Q: A nanobody covers a surface of a GAF domain-containing protein that is made mostly of loops, with a short strand and a bit of helix. The target sequence is: MGIYLVRGNDLVLEAYAGDEETEHVRIPIGLGICGSAAKEGATIVVPDVSKDPRYLTCFASTRSEIVVPIKGMKRVLGEIDIDSSRLSAFKQKDRDMLEGAASLLARHLDDQRFVAQEPSTL

The nanobody, numbered sequentially along its chain, starts as: QVQLVESGGGLVQAGGSLRLSCTASGYTGTFLNMAWYRQAPGKERELVAAIRLDGNAFYADSVKGRFTISRDNTKNTVSLQMDSLKPEDTAVYYCNAAGFDRRERYLVDFWGQGTQVTVSS

Co-folded model of the target and the binder:
């Protein structure tokens, strides 16, 4: 599992949990499945990476992937990326949970940016 | 510095054939993905075909059965055989190659300058 944040035109790995070290620390927006999700601003569920032309091999054991963009009010702020060694590992329940998590992260990141800009109450 | 050079574009009658070729120079190693994209005037750039390092190939539905992608990993060359060409295939065709920079731990891609393909009625 990786969390990438947008830095300029790239996704930069900010948090990672997994058994294998990933080599994909920085990913251009539009490149691969991760870059495509950020460019489109939409969740991508890949049931079989061997059949997706966007997939760039990160781990030899990966069979399926889900990428959920962290969408702020005005732009994509980052994404959550999860790989699995099983085909079709990610179901609608998993997508819904991850989209919920991404929404919480988006509010946190937007609040840190917009907190100083909130209108004062009289 | 990495350079991708396309060749083989031009003007052809509908029903004809063209072969595009693209050679990468200045890249040490083998690309993970090589692909052809195209862009017609007023339209977004679209994927035409892609081929992975293991030779697995993918095609847009609009070209499936008419176009064939291939790669030569020893020369870092990707080719697109285009048969049964239609006026709708008229576009600038771009070579794309994606790889991994192990020194900087970046995914990186490179683009050619594009080659014009024009299919007349």
């Amino acid at each position: 599992m990786g969390i990438y944040l947008v830095r300029g035109n790239d996704l930069v790995l900010e948090a990672y949990a997994g058994d294998e070290e990933t080599e994909h620390v920085r990913i251009p927006i539009g490149l691969g499945i991760c870059g495509s999700a950020a460019k489109e601003g939409a969740t991508i569920v890949v049931p079989d990476v061997s059949k997706d032309p966007r997939y760039l091999t990160c781990f030899a054991s990966t069979r399926s992937e889900i990428v959920v963009p962290i969408k702020g009010m005005k732009r994509v702020l980052g994404e959550i990326d999860i790989d699995s060694s099983r085909l079709s590992a990610f179901k609608q329940k998993d997508r819904d949970m991850l989209e919920g998590a991404a929404s919480l992260l988006a509010r946190h990141l937007d609040d840190q940016r917009f907190v100083a800009q909130e209108p004062s109450t009289l | 510095q990495v350079q991708l050079v396309e060749s083989g574009g031009g003007l052809v009658q509908a029903g004809g054939s063209l072969r595009l070729s693209c050679t990468a120079s200045g890249y040490t190693g083998t690309f993970l993905n090589m692909a052809w994209y195209r862009q017609a005037p007023g339209k977004e750039r679209e994927l035409v075909a892609a081929i992975r390092l293991d030779g697995n190939a993918f095609y847009a539905d609009s070209v499936k059965g008419r176009f064939t992608i291939s790669r030569d990993n020893t020369k870092n060359t990707v080719s697109l055989q285009m048969d049964s060409l239609k006026p709708e295939d008229t576009a600038v065709y771009y070579c794309n190659a994606a790889g991994f920079d192990r020194r900087e731990r970046y995914l990186v891609d490179f683009w050619g300058q594009g080659t014009q393909v024009t299919v007349s009625s």

How do its mutants fare?

A: Every structure and outcome here is computed, and none has been checked by experiment.

Q: Nanobody D109, in CDR3, rests against target L31. What does D109->G do?

A: Predicted affinity is about the same, so the starting sequence remains the working design. The mutant cannot be placed reliably, but the aspartate seems dispensable.

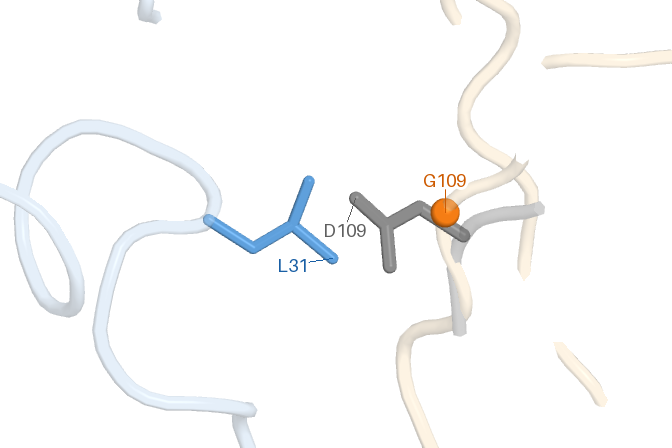
D109->G is shown beside target L31, with the old side chain gray, the new one orange and target residues blue. Only one of the repeated predictions is pictured each time, with dashes for its possible hydrogen bonds; some don't hold up in repeat predictions, and the text doesn't count them.

Q: CDR3's R105 forms a salt bridge with target E21, hydrogen-bonds to the T22 and V25 backbones, and leans on V25. What about R105->A?

A: It is expected to hurt. Its pose is uncertain, though alanine presumably lacks the reach and charge that suit this acidic stretch.

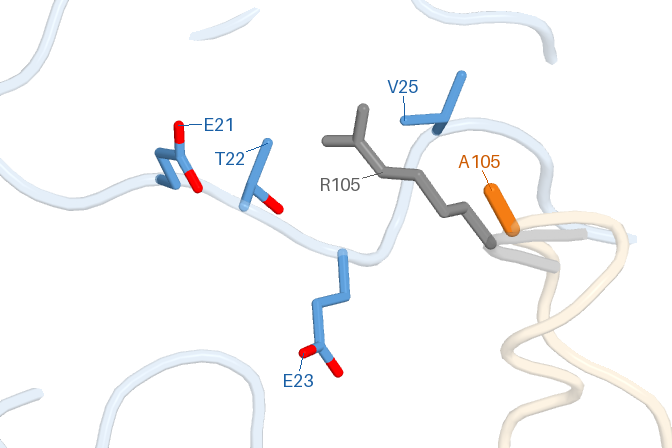
R105->A is shown with target E21, T22, E23 and V25.

Q: CDR1's L32 touches target L56. CDR3's L107 touches H24, I27 and L56 and pairs backbones with R26. What about L32->Y with L107->I?

A: The pair is predicted to bind worse. With no dependable structure, neither the added ring nor the shifted branch can be singled out.

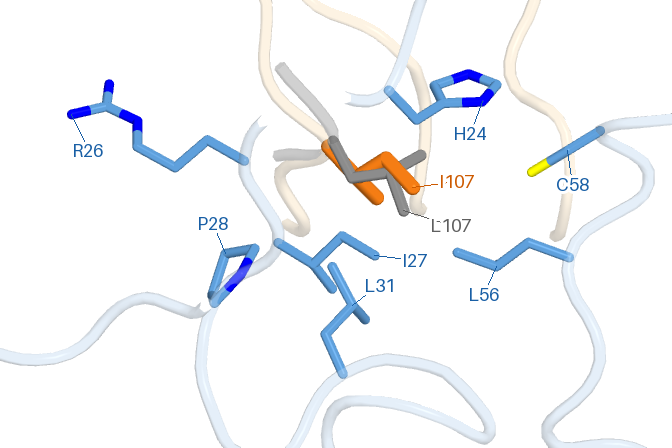
L107->I is shown with target H24, R26, I27 and L56.

Q: CDR2's R52 hydrogen-bonds to the target's V49 backbone and touches S50. In CDR3, A98 meets L56, and F100 meets E23 and H24. What about R52->W, A98->L and F100->H?

A: This mutant scores below the working design. Its placement is unclear. Losing arginine's hydrogen bond could matter, as could either other mutation.

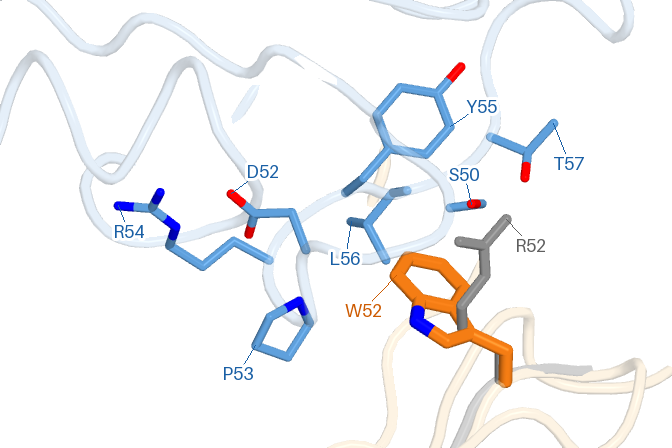
R52->W is overlaid on the earlier pose near target S50, D52 and Y55.

Q: CDR3's Y106 lies against target R26. And Y106->F?

A: Predicted binding hardly changes. Phenylalanine keeps R26 and also touches V25, suggesting the hydroxyl adds little.

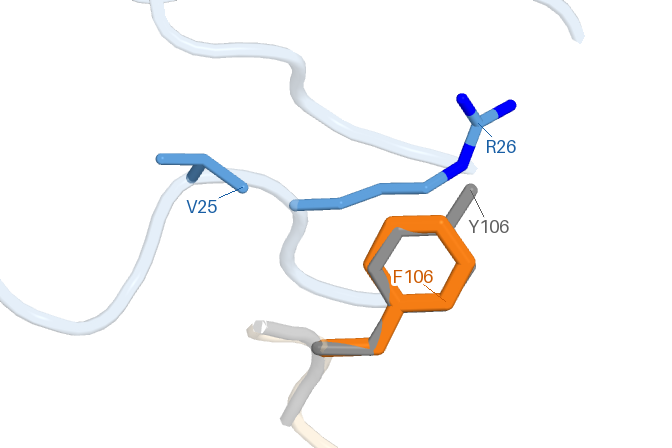
Y106->F is shown with target V25 and R26.

Q: CDR3's R102 makes a salt bridge with target E23. What does R102->Y do?

A: It scores level with the working design. The pose is unresolved, but tyrosine cannot form that bridge, so the charge may be optional.

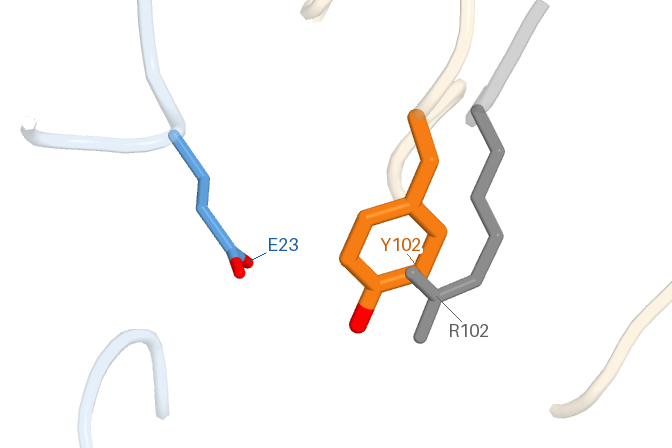
R102->Y is shown beside target E23.

Q: And R102->N, replacing the same E23 partner?

A: Predicted affinity again holds steady, without a trustworthy pose. Two unlike neutral residues are tolerated, perhaps because water weakens an exposed salt bridge.

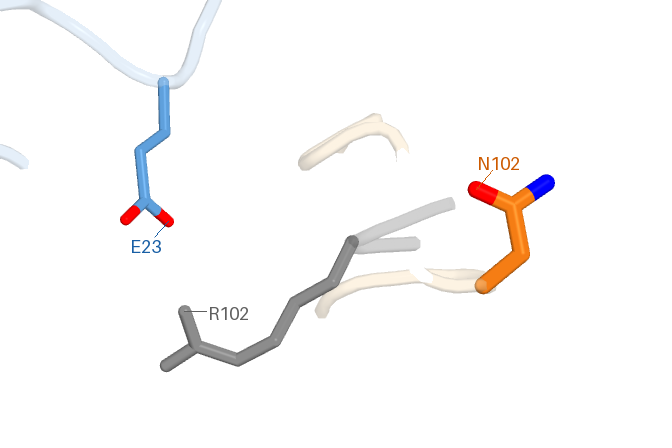
R102->N is overlaid on the earlier pose beside target E23.

Q: Nanobody L32 touches target L56, and D109 touches L31. What about L32->K with D109->E?

A: The mutant is predicted to bind more tightly and becomes the working design. K32 keeps L56, forms a salt bridge with E23, and hydrogen-bonds to H24 and the T57 backbone. E109 still touches L31, while nanobody L107 loses L56. Lysine's new polar bonds are a plausible cause, though neither mutation appears alone.

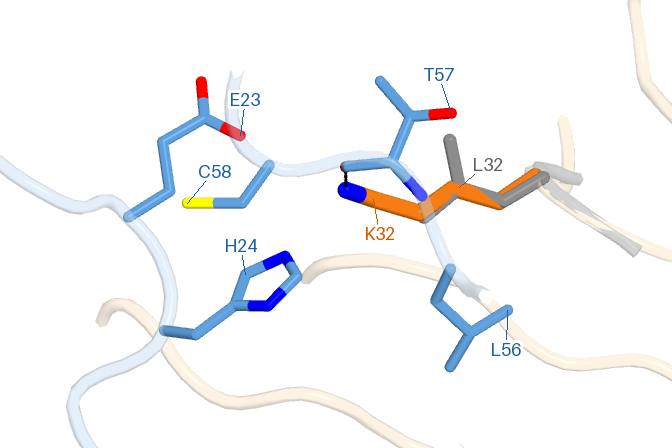
L32->K is shown with target E23, H24, L56 and T57.

Q: Nanobody Y106 sits against target R26. What does Y106->L do?

A: Predicted affinity rises, and leucine is carried forward. It still lies against R26, while nanobody R105 eases away from V25. A ring seems unnecessary, but the contacts do not explain the gain.

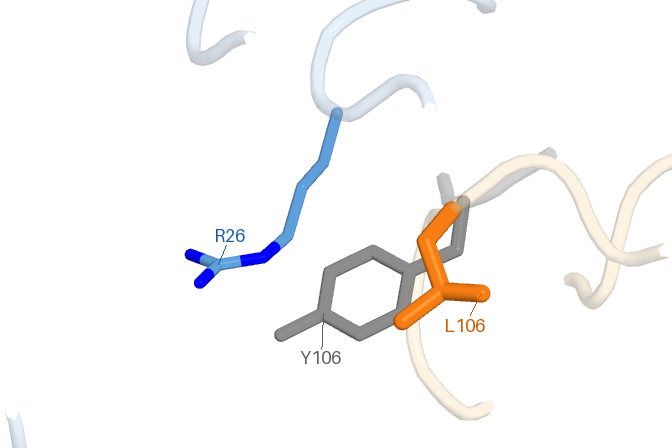
Y106->L is shown beside target R26.

Q: CDR2's F58 covers target S50, K51, D52 and P53, while R105 now only grazes V25 and R26. What about F58->D with R105->S?

A: The pair is predicted to bind far worse. D58 retains only K51, and S105 remains marginal. Trading a broad ring for a small acid near target D52 may be costly, though serine could contribute.

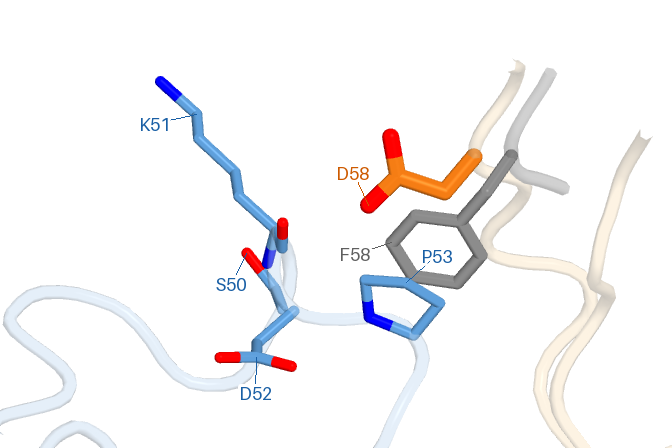
F58->D is shown with target S50, K51, D52 and P53.

Q: Nanobody F58 covers that patch, A98 meets target L56, and L107 touches H24 and I27 while pairing with R26. What about F58->V, A98->G and L107->D?

A: Predicted affinity falls sharply. No reliable pose emerges, but all three remove nonpolar surface, and aspartate would probably sit poorly beside I27.

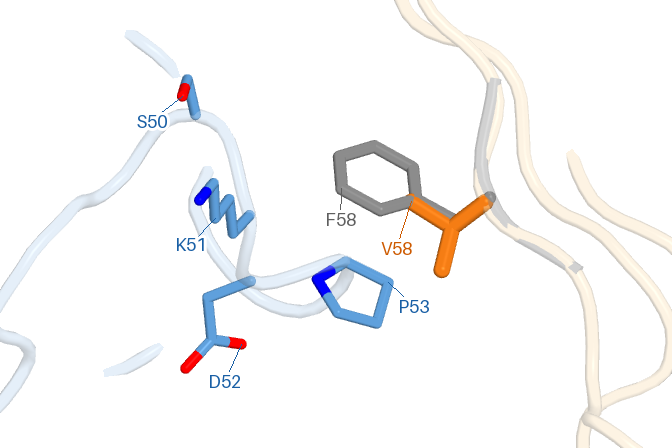
F58->V is overlaid on the earlier pose near target S50, K51, D52 and P53.

Q: CDR2's N56 hydrogen-bonds to the target's S50 backbone, L106 touches R26, and L107 lies along H24, R26 and I27. What about N56->V, L106->Y and L107->M?

A: Together they are expected to hurt. V56 loses the hydrogen bond and only brushes S50. Y106 keeps R26, and M107 keeps leucine's contacts and adds L56. The lost bond and the undoing of Y106->L are both plausible causes.

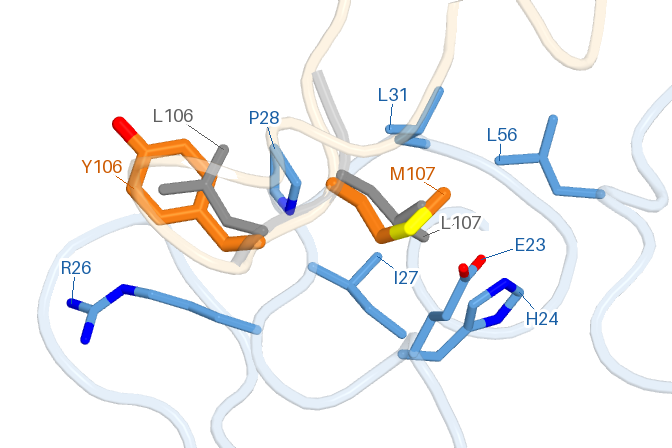
L107->M and L106->Y are shown with target H24, R26, I27 and L56.

Q: Nanobody F58 spans target S50 to P53, and A98 touches L56. What about F58->S with A98->P?

A: This mutant scores far below the working design, and its pose is uncertain. Serine removes the ring and proline may distort the base of CDR3, but their effects cannot be separated.

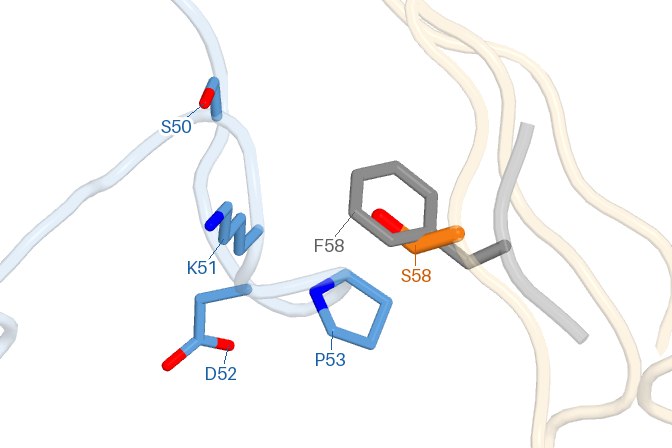
F58->S is shown with target S50, K51, D52 and P53.

Q: Nanobody R105 skims target V25 and R26. What does R105->K do?

A: It makes little predicted difference, so arginine stays. Lysine, also long and positive, skims the same residues.

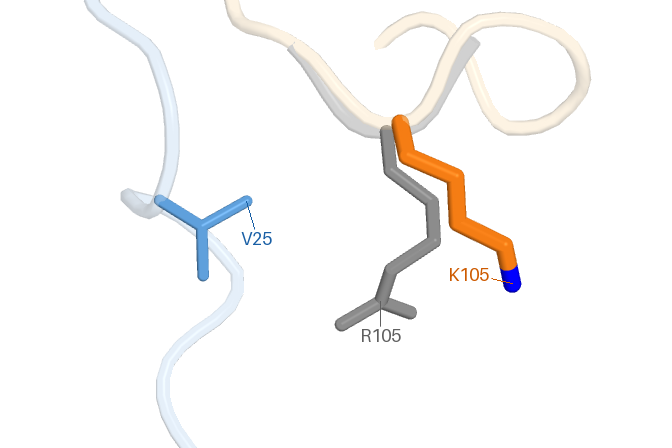
R105->K is shown beside target V25.

Q: CDR2's A57 has no lasting target contact, F58 covers S50 to P53, and A98 meets L56. What about A57->T, F58->Y and A98->K?

A: The trio is predicted to bind better, and all three enter the working design. T57 still makes no lasting contact, Y58 touches just P53, and K98 reaches both L31 and L56. Nanobody L106 gains P28, while N33 loses its hydrogen bond to the P53 backbone. Lysine's long carbon chain may bridge the two leucines while tyrosine preserves the ring, but the credit cannot be divided.

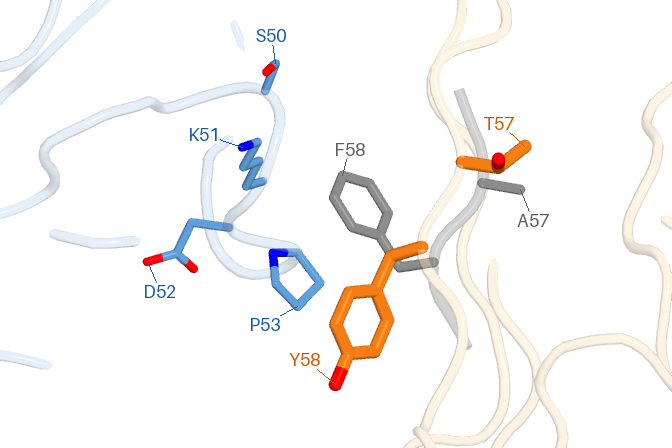
F58->Y and A57->T are shown with target S50, K51, D52 and P53.

Q: Nanobody F100 now touches only target E23. And F100->I?

A: It is expected to help, and it is kept. I100 also touches E23. Nanobody K32 gains packing against H24, R102 regains its E23 bridge, and R105 pairs backbones with V25, while N33 loses a hydrogen bond to the Y55 backbone. The smaller side chain may let its neighbors settle closer.

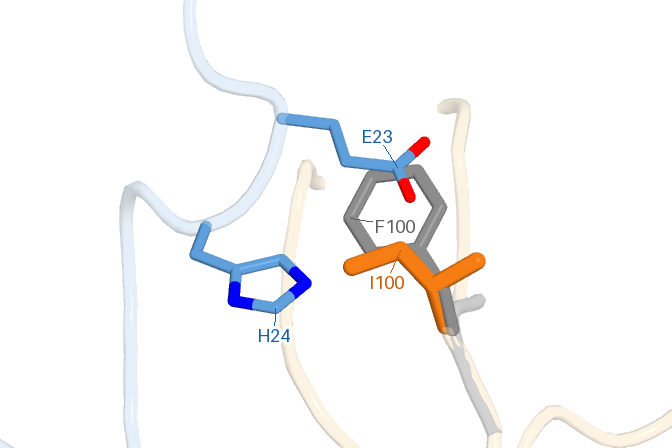
F100->I is shown with target E23 and H24.

Q: Nanobody R105 now touches target E23 and V25 and pairs backbones with V25 and R26. What does R105->K do here?

A: Predicted affinity is essentially unchanged, and arginine remains. Lysine loses E23 but keeps the V25 contact and both backbone bonds, so arginine's tip seems inessential.

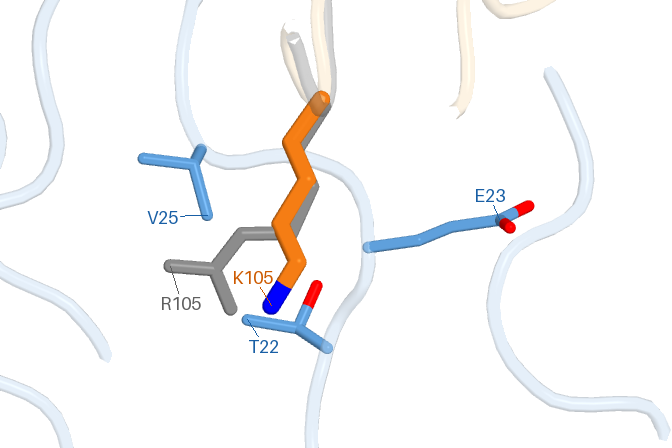
R105->K is shown with target T22, E23 and V25.

Q: Nanobody R52 hydrogen-bonds to the target's V49 and D52 backbones and touches S50 and Y55, while R102 bridges to E23. What about R52->L with R102->S?

A: The pair is predicted to bind much more weakly. L52 merely brushes S50 and Y55, S102 has no lasting contact, and K32 loses H24. Nanobody N33 regains its bonds to P53 and Y55, and E104 bridges to R26, without making up the loss. Since position 102 tolerated neutral residues earlier, losing R52's hydrogen bonds is the likelier cause.

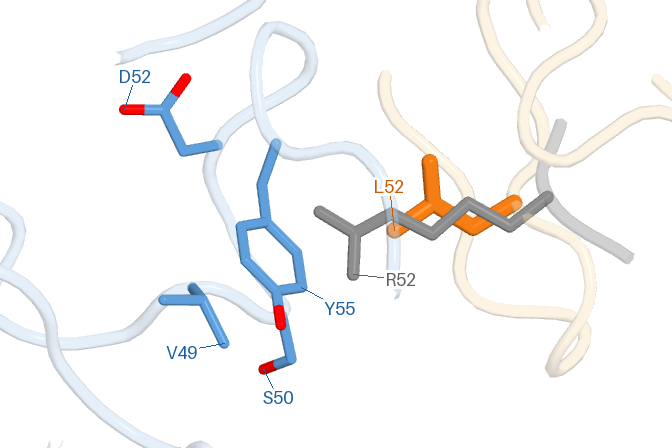
R52->L is shown with target V49, S50, D52 and Y55.

Q: Which design is best overall?

A: The one carrying L32->K, A57->T, F58->Y, A98->K, F100->I, Y106->L and D109->E. It is predicted to bind far better than the start, with a confidently modelled interface. Its sequence is: QVQLVESGGGLVQAGGSLRLSCTASGYTGTFKNMAWYRQAPGKERELVAAIRLDGNTYYADSVKGRFTISRDNTKNTVSLQMDSLKPEDTAVYYCNAKGIDRRERLLVEFWGQGTQVTVSS

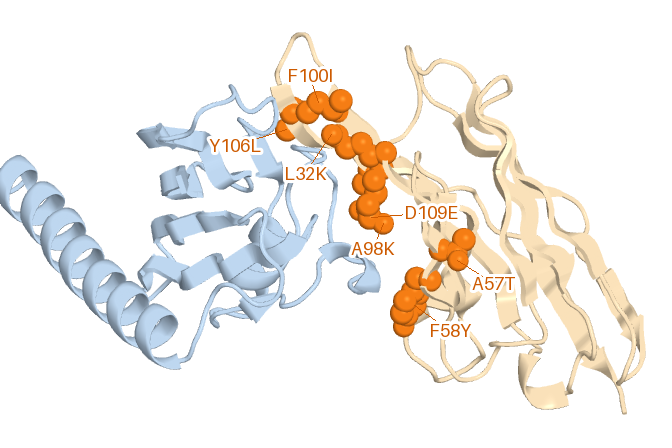
The whole final complex is shown with the target pale blue, the nanobody pale orange and the mutated side chains as orange spheres.

Q: What does this target want from a binder?

A: Along the target's V49 to Y55 stretch, the predictions favor hydrogen-bond donors, R52 and N56, and an aromatic ring at binder position 58 against P53. Around target E23, H24, L31 and L56, they favor lysines at 32 and 98, whose long stems can lie against leucine. These preferences all come from combined mutations, so they are tentative.

Single mutations favor aliphatic side chains over rings at binder positions 100 and 106. CDR3 pairs backbones with target V25 and R26, with a long positive residue at 105 and leucine at 107 against I27. Positions 102 and 109 appear tolerant. The predictions argue against alanine at 105 and, less directly, against small residues at 58, nonpolar ones at 52 or 56, and an acid at 107.